Nanobody substitutions against a Brachyspira protein

Our target was a putative anti-sigma factor antagonist from Brachyspira: MAIEFNDAYISIVPEANLCSSEEIYRFANESEEAASIRMPIVILDLKNTKEINSAGIAKILKLYKNLQALKIKLYMMNLNADVEPILKNLLLTYLITKIESVKDLDL

The binder we started from was this nanobody: EVQLVESGGGLVQPGGSLTLSCAASGFTFSTFFIAWYRQAPGKKRELVAYIRPSGIARYMKSVKGRFTISRDNAKNSVYLQMNSLRAEDTAVYYCAAFYPGVGPSYWGQGTLVTVSS

Predicted structure:
Amino acid sequence: MAIEFNDAYISIVPEANLCSSEEIYRFANESEEAASIRMPIVILDLKNTKEINSAGIAKILKLYKNLQALKIKLYMMNLNADVEPILKNLLLTYLITKIESVKDLDL
Amino acid sequence: EVQLVESGGGLVQPGGSLTLSCAASGFTFSTFFIAWYRQAPGKKRELVAYIRPSGIARYMKSVKGRFTISRDNAKNSVYLQMNSLRAEDTAVYYCAAFYPGVGPSYWGQGTLVTVSS
């Protein structure tokens, strides 16, 4: 399942990498759906994402910008060992807060 | 004029069932995502379930398996079947219409559901 929610937050959980046009298109659509619901907190959970390219990164940045404009907090978690250095080198880990657990959120 | 009107709320015993209806007019209902939100006294409004134009639905974890959202585009209506009701389901229930990327554009006035012994 690519979208999960409870009373506090909504999670976007990509089921695959963010590299192919189909994968990135699905992520973009699910991201717009999640943002439109207007939950105060969105979590991008990358537990199933082993690889990401520049087009995938651009869609994460678009999600961040959209949520920022709506005053919705975006967090990310479960960055794979191959993905995290890429996001760090592009400074995304400074822009989008990484959490270890949803418990880290003051709900 | 756009309208969303909820109905079907009331007082029900724990374990009981209710069906909420949301009737829409004044817009192209069949192209919108429709959501049910609820707000309990002293709590933030929370999303309960939503349904795509296609009929694909998503549910809050605490209601999954107990609640069913459905739509009838010919009747411009959305329904929330609530089974196995619990005290924590007590809230004012609102329907809302949205498009992805835009967010909720239209809201109903709400219908009260009280689950009490």

Every structure and every verdict on binding here was computed, not measured.

The first candidate was F98I, in the binder's CDR3 loop (numbering simply runs along each chain), where the phenylalanine rested against target S36. I'd call F98I a winner for predicted binding, and it became the incumbent, the design to beat. Isoleucine still touched S36, while the binder's Y37, L47 and P100 lost contacts. Perhaps a more compact hydrophobic side chain fitted better, but the contacts did not explain the gain.

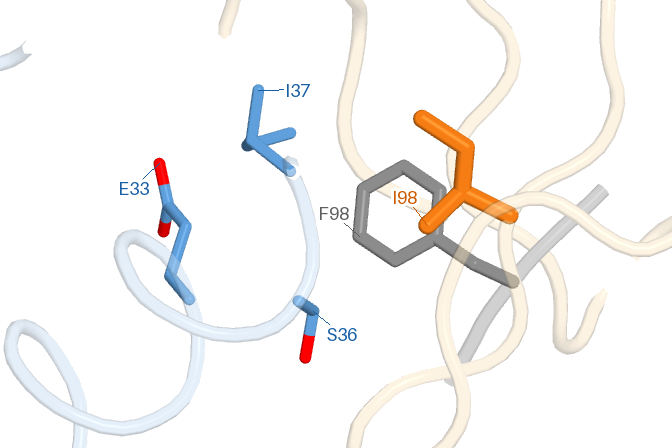
F98I is shown near target E33, S36 and I37, with the old side chain gray, the new one orange and the target's residues blue. Throughout, dashed lines are the polar contacts of just the one model drawn; the text goes by what most predictions agree on, which may be fewer bonds.

Next came Y50F and R52Y, in CDR2. Y50 lay against target F5, E33 and I37 and hydrogen-bonded to E33, with which R52 formed a salt bridge. Following these substitutions, predicted binding was greatly reduced. The complex could not be modelled reliably. Removing both the hydroxyl and the positive charge probably deprived that glutamate of partners, though I could not separate the two effects.

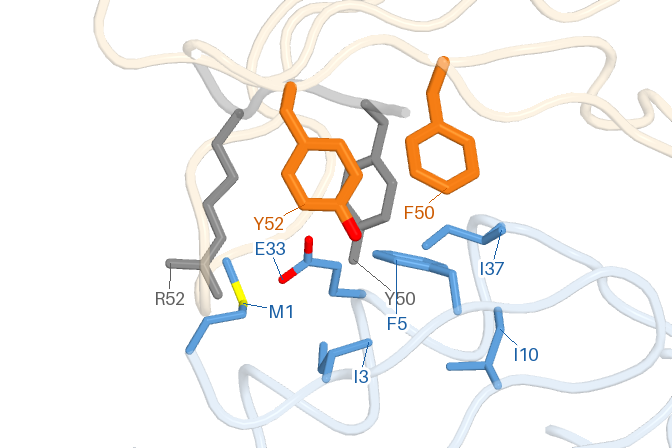
Y50F and R52Y are shown with target F5, E33, I37 and their neighbors.

The third candidate paired F33A, in CDR1, with V102D, in CDR3. The binder's F33 leaned on target E33, and the backbone of V102 hydrogen-bonded to target R38. Introduced into the binder, the pair gave a predicted affinity that was severely compromised. No trustworthy arrangement of the two proteins emerged, so blaming the lost ring or the added charge would have been guesswork.

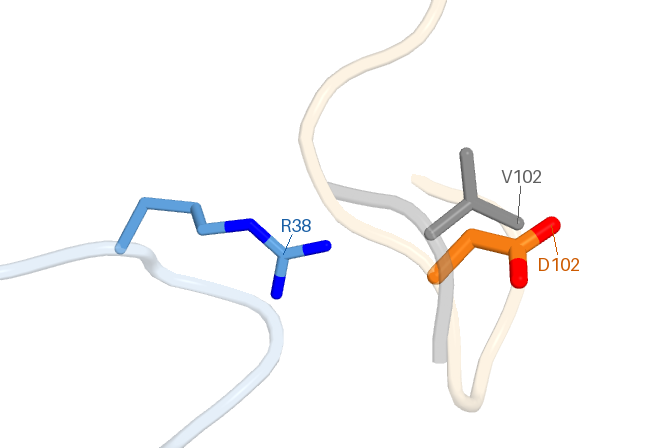
V102D is shown beside target R38.

Then came Y50K alone, replacing the tyrosine that covered target F5 and I37 and hydrogen-bonded to E33. With this variant in place, the binder was expected to bind far more loosely. Its placement on the target became uncertain. Lysine could in principle pair with the glutamate, but a flexible, charged chain was probably a poor replacement for a ring on hydrophobic surface.

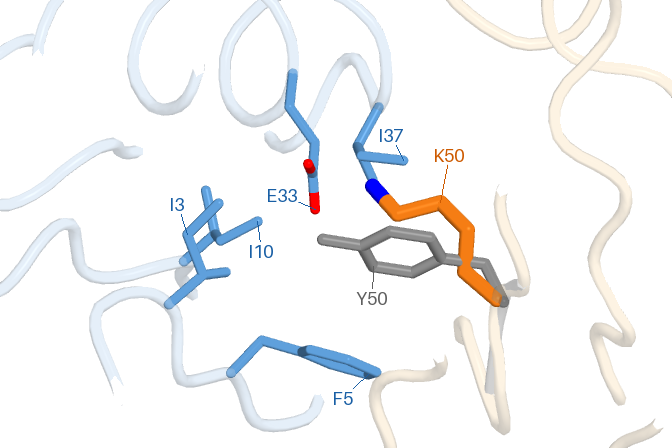
The Y50K variant is laid onto the earlier design's pose, near target I3, F5, I10, E33 and I37.

The fifth candidate combined G101Y with V102D. The old residues made backbone hydrogen bonds, G101 to target S36 and V102 to target R38. I'd call this pair a big winner for predicted binding, and both substitutions joined the incumbent. Y101 lay against target E32 and A35, its backbone bonding to S36 and R38, while D102 only grazed the target. The binder's F33, R52 and R58 gained packing, although M60, K61 and P104 lost contacts. The tyrosine plausibly covered helix surface that glycine could not reach, but it was never tried alone.

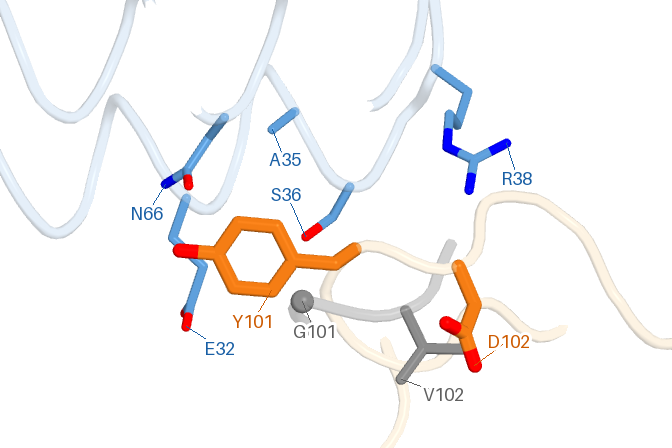
G101Y and V102D are shown with target E32, A35, S36, R38 and N66.

P100Y and S105L followed. The proline just brushed target E32 and S36, and the serine had no lasting contact. After these substitutions, computed binding fell sharply. The backbone of Y100 bonded to target S36, and L105 stayed clear. Despite new contacts with target R38, the binder's Y101 and G103 lost their backbone bonds to S36, suggesting that the loop had shifted unfavorably.

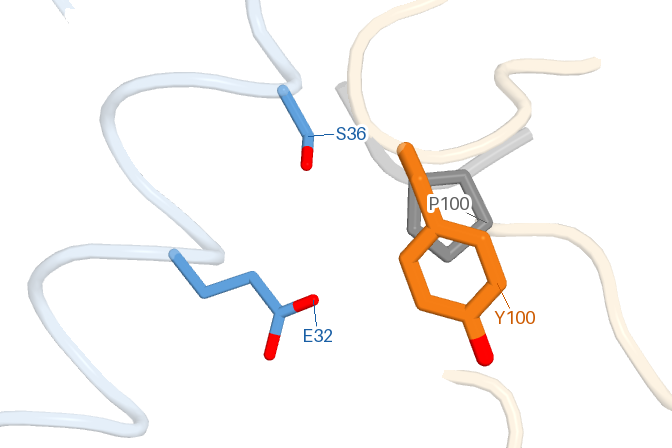
P100Y is shown with target E32 and S36.

The seventh candidate put P100Y with Y101N, changing that lightly engaged proline and the tyrosine lying on target E32 and A35. Together they left the modelled affinity badly compromised. Y100 now touched E32, and N101 kept the backbone bonds but not the ring's packing. The binder's G103 again lost its bond to target S36. I inferred that a ring at 100 could not stand in for one at 101.

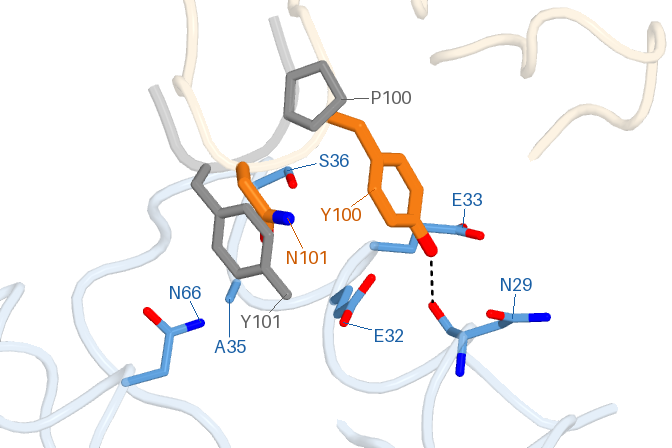
Y101N and P100Y are shown with target E32, A35, S36 and nearby residues.

Next were R52T, I56T and Y99F. R52 packed against target E33 and made a salt bridge with it, while the other two had no stable contact. Once this variant was adopted, the binder was predicted to bind more tightly, so all three were carried forward. T52 still touched E33, T56 skimmed it, and F99 remained off the target. The binder's R58 lost packing on E33 but had a salt bridge to it, which may have made a second arginine dispensable. Which substitution helped remained unclear.

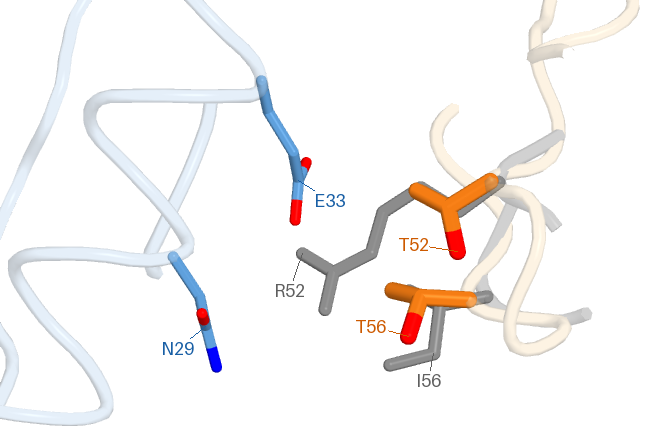
R52T and I56T are shown with target N29 and E33.

The ninth candidate carried R58N, Y59I and P100N. Besides its salt bridge, R58 rested on target I3. Y59 lightly touched target F5, as P100 did E32 and S36. I'd call this trio a heavy loser for predicted binding. There was no dependable model of the complex, but with R52 already gone, losing the remaining salt bridge to target E33 was a plausible cause.

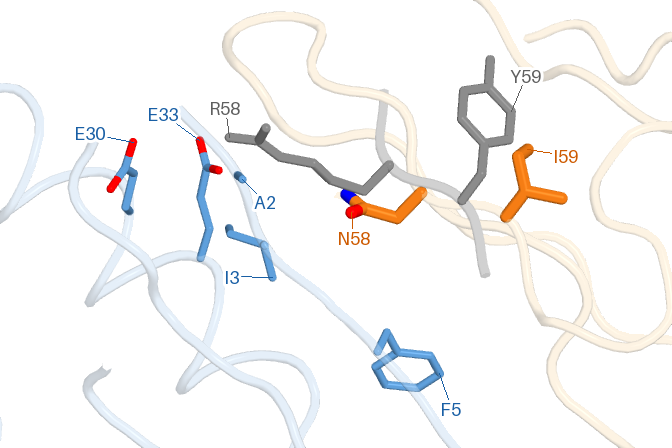
R58N and Y59I are shown with target A2, I3, F5, E30 and E33.

Then F33A came with R58Y, replacing the ring on target E33 and S36 and the arginine on target I3 and E33. Following the pair, predicted binding was much reduced. Y58 found plenty to do, packing against target A2 and I3 and hydrogen-bonding to E30 and the M1 backbone. But A33 lost touch with the target, and the binder's Y50 lost its hydrogen bond. The new contacts apparently could not repay stripping target E33 of its partners.

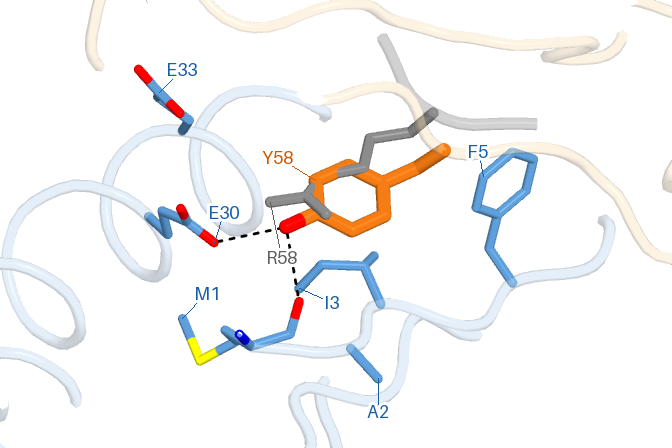
R58Y is shown with target M1, A2, I3, F5, E30 and E33.

The eleventh candidate was F33M, P100G and S105I. F33 sat against target E33 and S36, P100 grazed E32 and S36, and S105 held nothing steadily. Introduced into the binder, these gave a predicted affinity that was roughly conserved, and the incumbent stayed. M33 kept the ring's contacts and added target I37, while I105 and the G100 backbone reached target R38. The binder's Y101 traded target E32 for N66, and G103 lost its backbone bond. Gains and losses seemed to cancel.

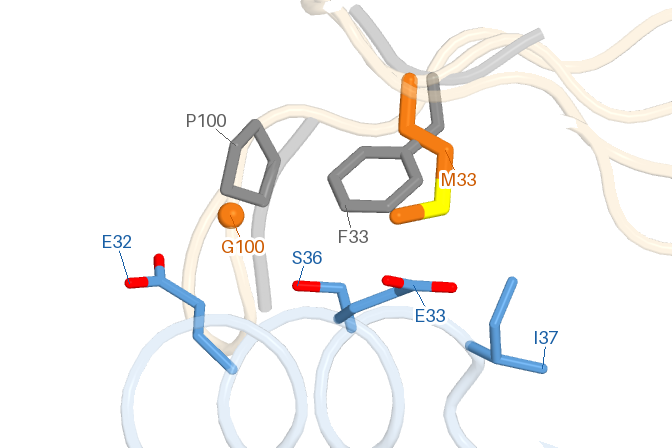
F33M and P100G are shown with target E32, E33, S36 and I37.

Y50W, R58K and Y59M came next. Y50 and R58 supplied the polar bonds to target E33 and between them covered I3, F5 and I37, while Y59 skimmed F5. With these in place, the binder was expected to hold the target far more loosely. No reliable binding geometry was found. The first two substitutions looked conservative, but tryptophan is bulkier and lacks the hydroxyl, and lysine lacks arginine's broad bonding head, so exact shape may have mattered.

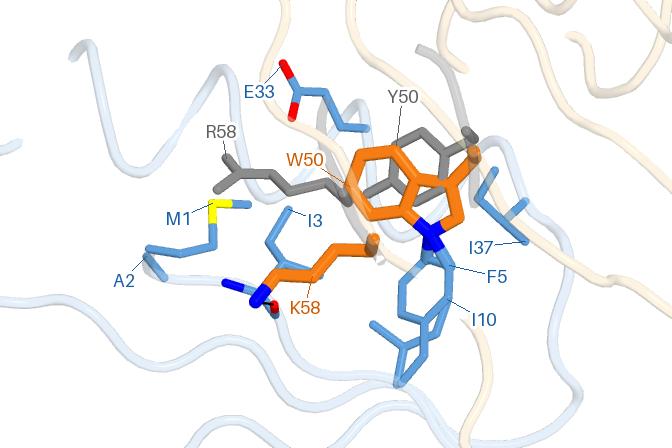
Y50W and R58K are shown with target I3, F5, E33, I37 and their neighbors.

The thirteenth candidate joined Y101E to G103T. Y101 covered target E32 and A35, and both old residues made backbone bonds to target S36. I'd call the pair a loser for predicted binding, by a wide margin. E101 kept only a backbone bond to target R38, T103 disengaged, and the binder's I98 left S36. A negative charge near target E32 could have been repelled, and threonine may have resisted a backbone shape that glycine allowed.

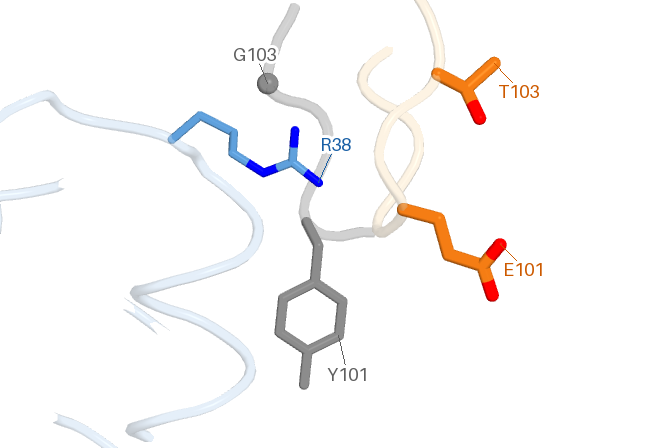
Y101E and G103T are shown near target R38, with the old binder laid onto the new pose.

Then came F33W and P100R, at the ring touching target E33 and S36 and the proline brushing E32 and S36. Following these substitutions, computed binding was reduced. W33 contacted target E32 and S36 but no longer E33, and R100 made a salt bridge with E32. An exposed salt bridge often earns little, and it may not have offset the displaced ring or the loss of proline's rigidity.

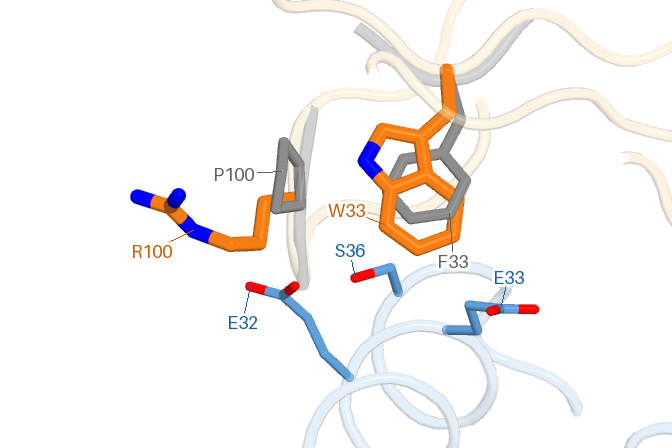
F33W and P100R are shown with target E32, E33 and S36.

The fifteenth candidate, I98T, changed only the isoleucine resting on target S36. On its own, it gave a predicted affinity that was compromised. Threonine still touched S36, so the contacts offered no explanation. Since isoleucine had also beaten phenylalanine, I suspected that the site suited a medium-sized, nonpolar side chain.

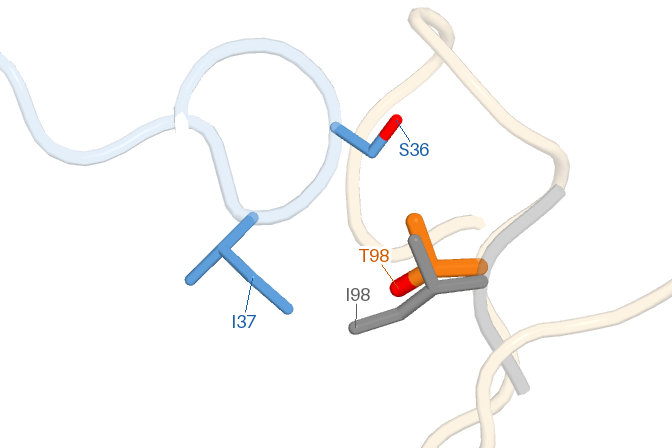
I98T is shown with target S36 and I37.

F32Y and I34M changed two CDR1 residues that had no persistent contact with the target. With this variant, the binder was predicted to bind about as before, and the incumbent stayed. Neither new residue engaged the target, which was probably why so little changed.

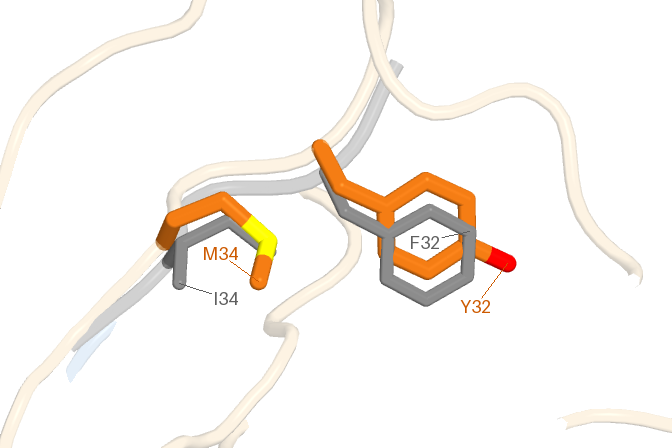
F32Y and I34M are shown, with no target residue close enough to be drawn.

The best design overall was therefore the eighth candidate, carrying R52T, I56T, F98I, Y99F, G101Y and V102D. It was predicted to bind far better than the start, with a confidently modelled interface.

Its sequence was: EVQLVESGGGLVQPGGSLTLSCAASGFTFSTFFIAWYRQAPGKKRELVAYITPSGTARYMKSVKGRFTISRDNAKNSVYLQMNSLRAEDTAVYYCAAIFPYDGPSYWGQGTLVTVSS

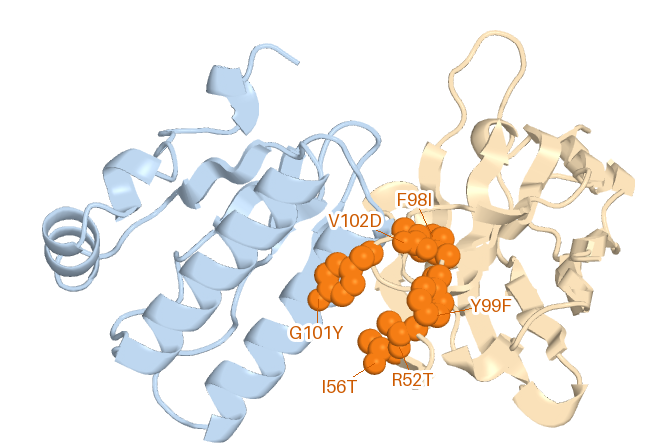
The whole final complex is shown with the target pale blue, the binder pale orange and the side chains that differ from the start as orange spheres.

So what did this target want? The predictions favored surrounding target E33 with a hydrogen-bonding tyrosine at binder position 50, a salt-bridging arginine at 58, and packing from F33 and a small T52. Methionine at 33 was tolerated in one combination. Alongside, they favored covering the target's hydrophobic I3, F5, I37 and M39 with the binder's L47, Y50, R58 and M60, while K64 rested on target M1. In CDR3, they favored a compact, nonpolar isoleucine at 98, a tyrosine at 101 lying on target E32 and A35, and a glycine at 103, with the loop's backbone bonding to target S36 and R38.

They disfavored lysine at binder position 50 and threonine at 98. With less certainty, because the substitutions came in groups, they also argued against other replacements of Y50 or R58, alanine or tryptophan at 33, large residues at 100, and giving up Y101 or G103. Above all, they favored keeping the hold on target E33 and S36 over trading it for new contacts nearby.